Scientist: The target is large ribosomal subunit protein uL24 from an Omnitrophica bacterium.

Target sequence: MLRIRKNDQVMVMAGKNKGKTGKIVRVLPKAGKAVVENINVMKKAVKKSDTYPQGGYVELEKPLSLSNLMLVDKKLNQPTRFTVKVLEDGGKIRIAKKSGETL

Starting minibinder sequence: GKLTKEEVKELEKIIKKFLPGVDIDELMEVILEYVEEFVDGDEDDEDAMTVEELVETVMYFMKKFPGFPKDSKEIKKELKEFFKELKKRQ

Folding the sequences together gives this model.
């Protein structure tokens, strides 16, 4: 089980996107990266054509290093570290350190 | 893990079929990182990207383009078949 997973709310802790929050779209475990919705966006111009007569821009999120992401504690609305608790059946849950909330 | 030039062209043809007349170079750059992650995944690894997850991710980026079809059943099918075949080649 990955420590940070799809649909987690995260905050960017470093770089030009520091302080932004968003939802994980996809994790790249081998690369150690993840894409976060609406963060680290590259805009690409789309030329006018028969299929796209208005032209415009599309926004494509580039992956960020997992080392720069922290989970957001939804109760406290701030980034949090967490511990992993192993349940009696061998399952694992993540517990926010400050609030004690399951993440 | 890198795809061959031929494999990249095959994927590009599939995507262009559903985004005709659009410059998809940046889209290809973005999605190839995920395709390579999928190809390198060990089937025994519970954390490895599944073919369904890869298709969902590619669709996430394609949907950002205007003119992308509302009914996406056909592209999902073609992508899934392509990615499954690609994995077998590894």
């Amino acid at each position: 089980m990955l420590r940070i997973r799809k649909n987690d709310q995260v905050m960017v802790m470093a770089g030009k996107n520091k302080g932004k929050t968003g939802k994980i779209v996809r994790v790249l475990p081998k690369a150690g990266k993840a894409v976060v919705e609406n963060i680290n966006v590259m805009k690409k111009a789309v030329k006018k054509s028969d299929t796209y007569p208005q032209g415009g821009y599309v926004e494509l999120e580039k992956p960020l290093s997992l080392s720069n992401l922290m989970l957001v504690d939804k109760k406290l609305n701030q980034p949090t570290r967490f511990t992993v608790k192993v349940l009696e059946d061998g399952g694992k849950i993540r517990i926010a350190k400050k609030s004690g909330e399951t993440l | 893990g890198k795809l061959t030039k031929e494999e990249v062209k095959e994927l590009e043809k599939i995507i262009k079929k559903f985004l005709p007349g659009v410059d998809i170079d940046e889209l290809m750059e973005v999605i190839l990182e995920y395709v390579e992650e999928f190809v390198d995944g060990d089937e025994d690894d519970e954390d490895a990207m599944t073919v369904e997850e890869l298709v969902e991710t590619v669709m996430y980026f394609m949907k950002k383009f205007p003119g992308f079809p509302k009914d996406s059943k056909e592209i999902k099918k073609e992508l899934k078949e392509f990615f499954k075949e690609l994995k077998k080649r590894q």

All the structures and binding effects we discuss are computed predictions, not measurements.

The first mutant is F65P. Binder F65 sits in a loop and rests against target V58. Is F65P expected to increase affinity for the target?

Colleague: No; a large decrease is expected, so the starting design remains our reference. The mutant cannot be placed reliably on the target. Proline removes the aromatic ring and restricts the loop backbone, and either change could be responsible.

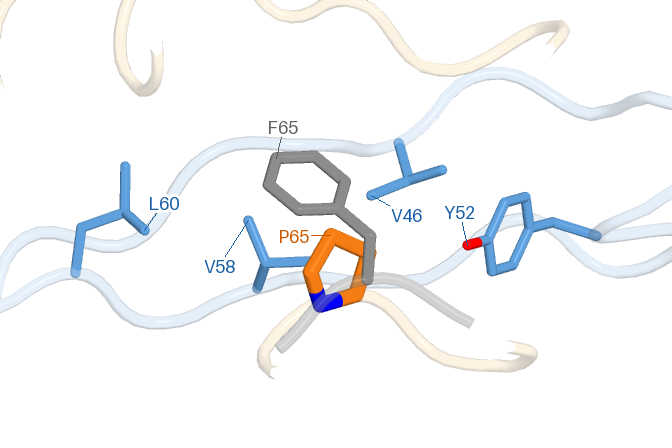
Binder substitution F65P, with the old side chain in gray, the new one in orange, and target V46, Y52, V58 and L60 in blue. Here and below, any dashes link polar atoms that lie close in one sampled model; a bond that most other predictions lack is treated as absent in the text.

Scientist: Binder K64, in helix 3, lies against target E59, hydrogen-bonds to its backbone and forms a salt bridge with target E61. Would the K64E mutant bind less well than the reference?

Colleague: Yes, it is predicted to bind far less well. No dependable bound arrangement emerges. Glutamate cannot donate that hydrogen bond, and its negative charge is probably unwelcome beside the target's glutamates.

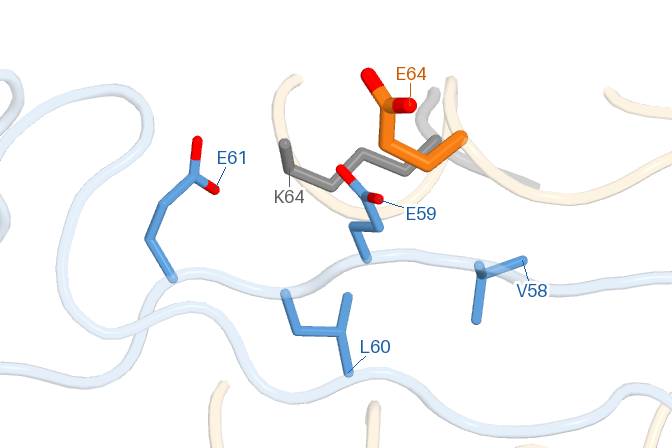
Binder substitution K64E with target V58, E59, L60 and E61.

Scientist: Binder L27, in helix 2, only grazes target L60. Is L27F likely to harm binding?

Colleague: No, it is predicted to be neutral, and the reference stays. The new ring and binder F61 both settle against target L60, and binder F65 reaches target V46. However, binder D40 loses contact with target K30, and binder D47 loses its hydrogen bond to the target L2 backbone. The gains and losses may cancel.

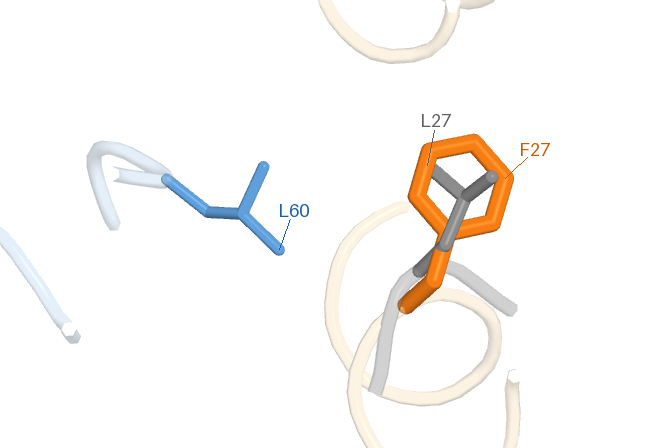
Binder substitution L27F with target L60.

Scientist: Binder V22 is a loop residue with no lasting target contact. Is V22K expected to increase affinity?

Colleague: No; a large decrease is expected. The lysine also makes no consistent contact, while binder D23 gains one with target K44, so the contacts don't explain the result. Perhaps valine supports the binder's own fold.

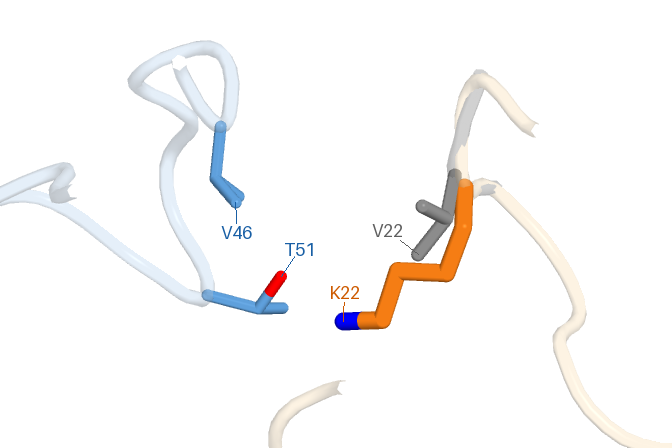
Binder substitution V22K with target V46 and T51.

Scientist: In helix 3, binder E53 lies against target R26, forming a salt bridge and a hydrogen bond from its own backbone. Would E53S bind less well than the reference?

Colleague: Yes, weaker binding is predicted. Serine hardly reaches target R26. The likely cost is the loss of a long, negatively charged partner for that arginine.

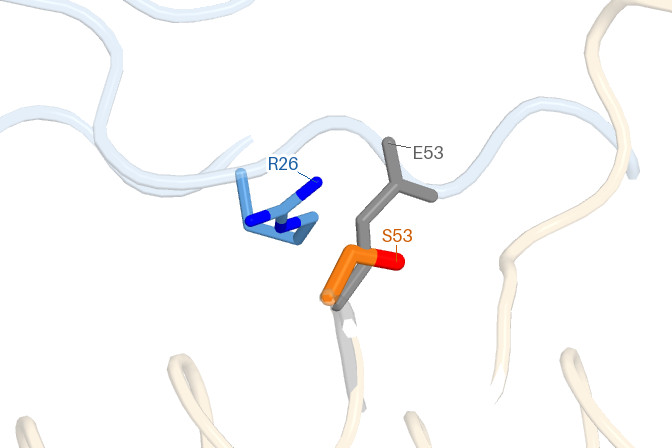
Binder substitution E53S with target R26.

Scientist: Binder E33, in helix 2, makes a salt bridge with target K33. Is E33S likely to be harmful to binding?

Colleague: Yes, it is predicted to be very harmful. Serine loses the bridge and only brushes target L28. Binder E46 and D47 lose hydrogen bonds to the backbones of target M1 and L2, respectively, and binder E56 loses its salt bridge to target R26. Such a short side chain may let the wider interface shift.

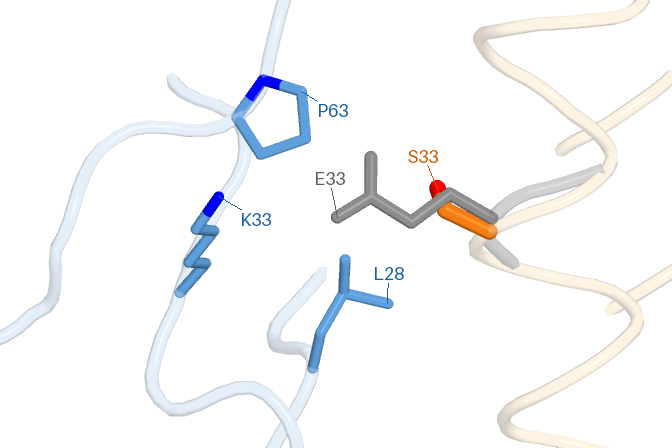
Binder substitution E33S with target L28, K33 and P63.

Scientist: Binder E46, in a loop, hydrogen-bonds to the backbone of target M1. Is E46P expected to increase affinity?

Colleague: No; essentially no change is expected, so E46 stays. Proline has no persistent target contact, and binder D40 comes away from target K30. Both lost interactions appear dispensable here.

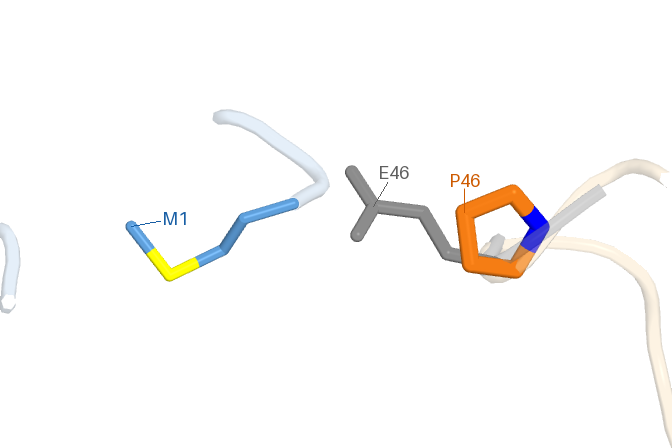
Binder substitution E46P with target M1.

Scientist: Binder E56, in helix 3, forms salt bridges with target K6 and R26. Would the E56G mutant bind less well than the reference?

Colleague: Yes, far less well, according to the prediction. Glycine loses both bridges. The hydrogen bonds from binder T57 to target R26 and binder E46 to target M1 also go, as does binder V30's contact with target L60. New contacts from binder D23 and F65 to target K44 and V46 do not compensate. Lost charge pairing probably matters, and glycine may also loosen the helix.

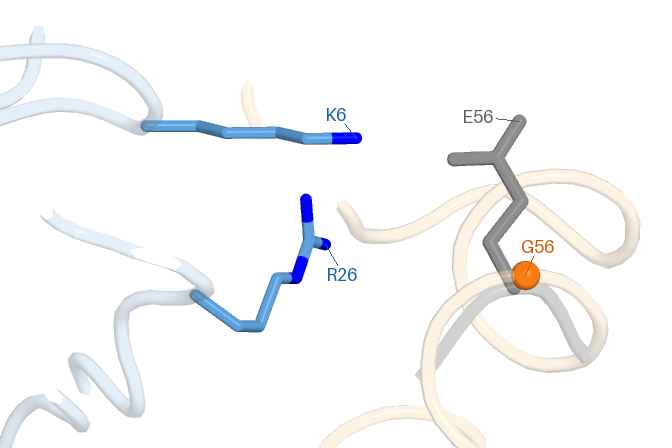
Binder substitution E56G with target K6 and R26.

Scientist: Back at binder E33, the partner of target K33, E33D keeps the charge on a shorter side chain. Is it likely to harm binding?

Colleague: Yes, harm is predicted. Aspartate makes no salt bridge and only skims target L28. Negative charge alone seems insufficient; glutamate's longer reach or greater preference for helices may matter.

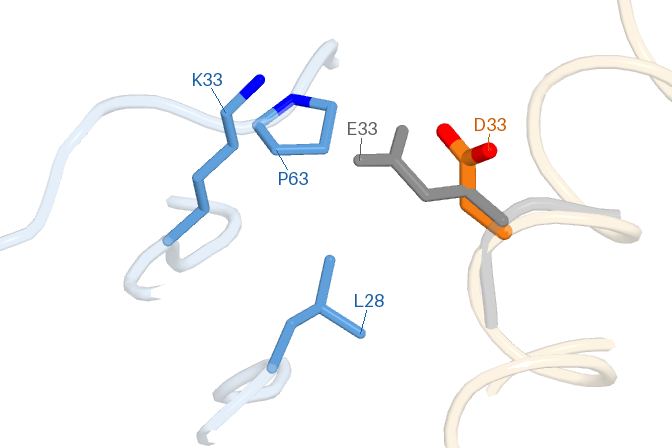
Binder substitution E33D with target L28, K33 and P63.

Scientist: K64V puts an uncharged residue in place of the binder lysine that engages target E59 and E61. Is it expected to increase affinity?

Colleague: No; a large decrease is expected. As with K64E, the binder finds no convincing position on the target. That suggests charge repulsion is not the whole story, and that lysine's long, positively charged side chain is itself valuable.

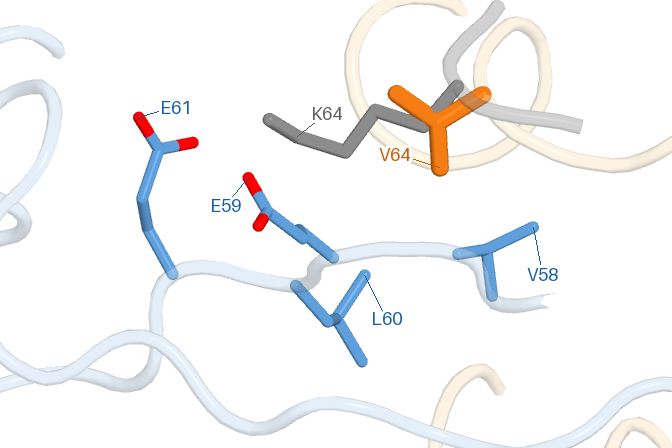
Binder substitution K64V with target V58, E59, L60 and E61.

Scientist: E53L gives the binder a hydrophobic side chain where glutamate pairs with target R26. Would this mutant bind less well than the reference?

Colleague: Yes, its predicted binding is much weaker. Leucine still touches target R26 and keeps the backbone hydrogen bond, but cannot form the salt bridge. Binder M49 also leaves that arginine, and binder E46 loses its hydrogen bond to target M1. Together with E53S, this suggests that the position needs the charge, and that bulk cannot replace it.

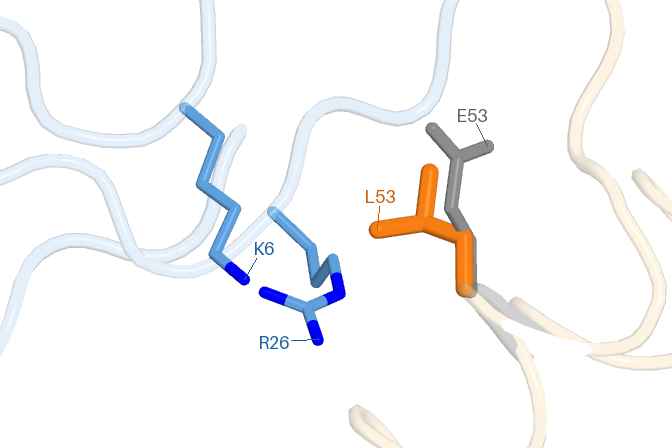
Binder substitution E53L with target K6 and R26.

Scientist: Binder E26, in helix 2, lies against target M42 and K44 and makes a salt bridge with the latter. Is E26A likely to harm binding?

Colleague: No, it is predicted to be beneficial, and E26A becomes the reference. Alanine still touches target K44, while binder K64 gains contact with target L60. A compact, helix-favoring residue may let the surfaces fit better. An exposed salt bridge can also be worth little, since both charges give up contact with water to form it.

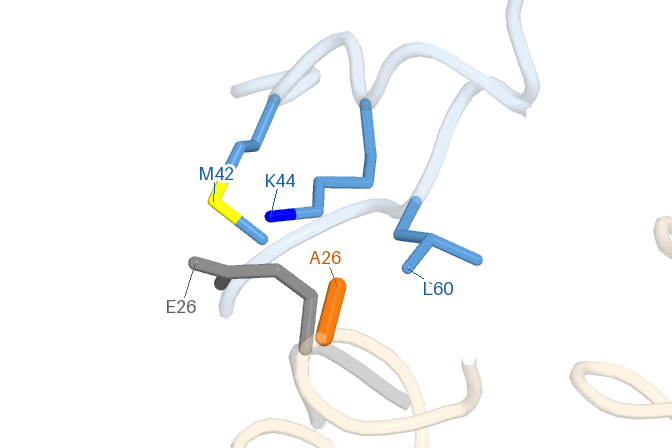
Binder substitution E26A with target M42, K44 and L60.

Scientist: Further along helix 2, binder Y34 contacts target R26, L28 and V35. Is adding Y34L expected to increase affinity?

Colleague: Yes, an increase is expected, making E26A/Y34L the reference. Leucine retains only the contact with target L28. Binder D23, A26 and E33 gain contacts with target K44, M42 and P63, respectively, while binder V30 leaves target L60 and binder D40 loses its packing and hydrogen bond with target K30. The smaller hydrophobic side chain may allow the helix to settle differently.

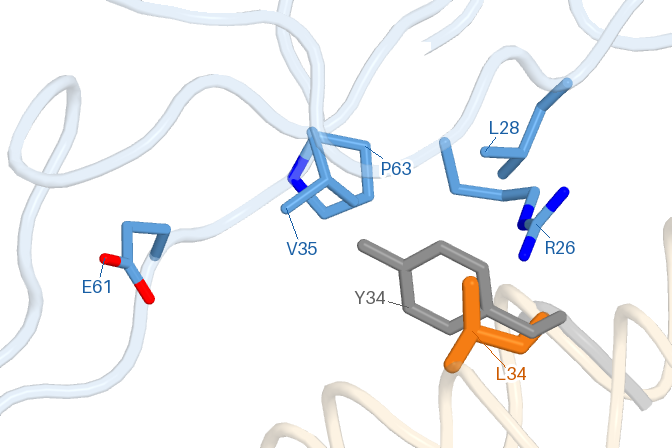
Binder substitution Y34L with target R26, L28, V35, E61 and P63.

Scientist: Binder T57, in helix 3, both touches and hydrogen-bonds to target R26. Would T57S bind less well than this reference?

Colleague: No, it is predicted to bind about as well, and T57 stays. Serine keeps the hydrogen bond but loses the packing, and binder M49 loses contact with target L28. The hydroxyl may be the useful part, with threonine's methyl group adding little.

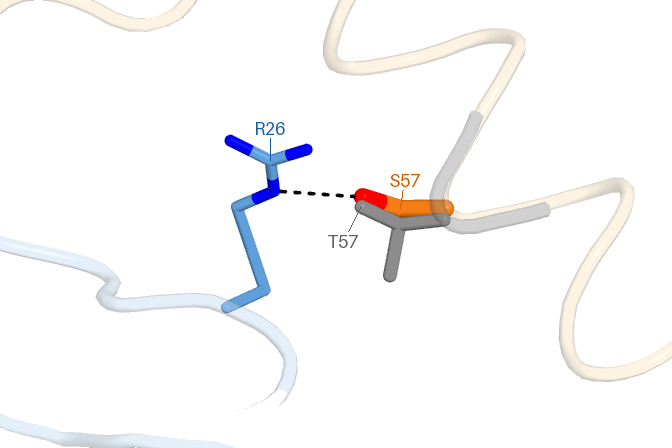
Binder substitution T57S with target R26.

Scientist: Binder E33 now rests on target P63 as well as pairing with target K33. Is the charge reversal E33K likely to harm binding?

Colleague: No, the predicted effect is neutral, so the reference is unchanged. The new lysine keeps the contact with target P63, though it loses the bridge and sits near the like charge of target K62. Considering serine and aspartate too, length may matter more than charge here. That is tentative, because those mutants lack E26A/Y34L.

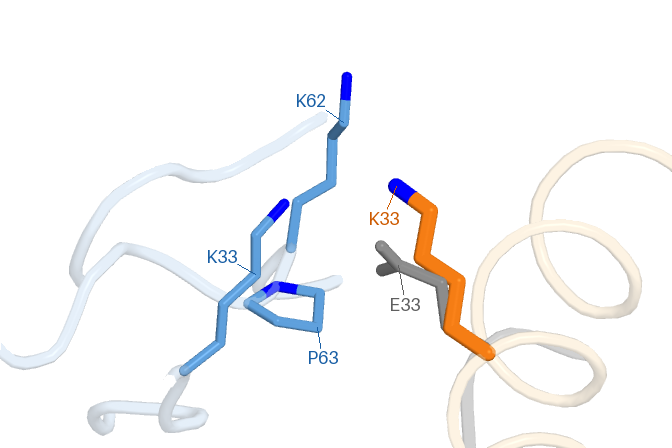
Binder substitution E33K with target K33, K62 and P63.

Scientist: Binder A26 now touches target M42 and K44. Is A26V expected to increase affinity?

Colleague: No; little change is expected, and alanine stays. Valine keeps both contacts and adds target L60, while binder D25 forms a salt bridge with target K44. Either small nonpolar residue seems to fit, with valine's extra contacts perhaps offset by its lower helix preference.

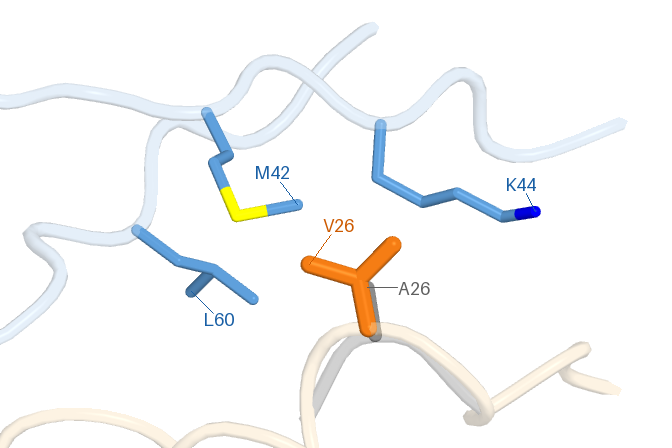
Binder substitution A26V with target M42, K44 and L60.

Scientist: Which design comes out best overall?

Colleague: E26A/Y34L, which is predicted to bind far better than the starting design and has a confidently modelled interface.

Final sequence: GKLTKEEVKELEKIIKKFLPGVDIDALMEVILELVEEFVDGDEDDEDAMTVEELVETVMYFMKKFPGFPKDSKEIKKELKEFFKELKKRQ

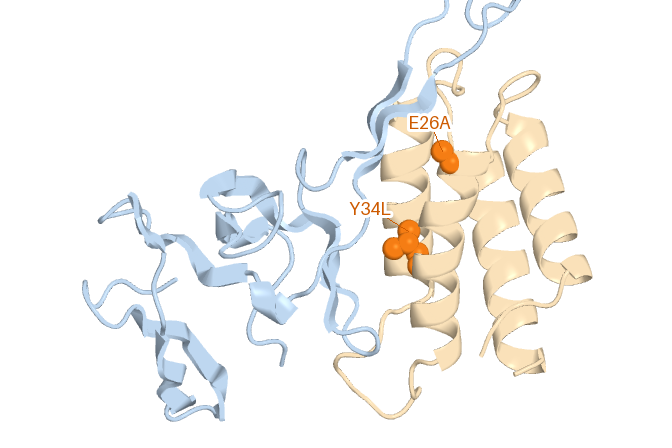
The whole final complex, with the target in pale blue, the binder in pale orange and the E26A/Y34L side chains as orange spheres.

Scientist: What does this target want from a binder?

Colleague: The predictions favor matched charges along binder helix 3: glutamates at 53 and 56 for target R26, the latter also reaching target K6, and lysine at 64 for target E61 and the E59 backbone. At binder position 57, either threonine or serine supplies a hydroxyl for target R26. They also favor keeping binder F65 against target V58 and L60, although proline is the only comparison. Binder E37, D47, M49, Y60, F61 and P66 contribute modelled contacts too, but no substitution tests them.

On binder helix 2, the predictions favor a small nonpolar residue at 26 facing target M42 and K44, leucine over tyrosine at 34 facing target L28, and probably a long side chain at 33. The binder changes they disfavor are shortening residue 33, removing the charges at 53, 56 or 64, and introducing proline at 65 or lysine at 22.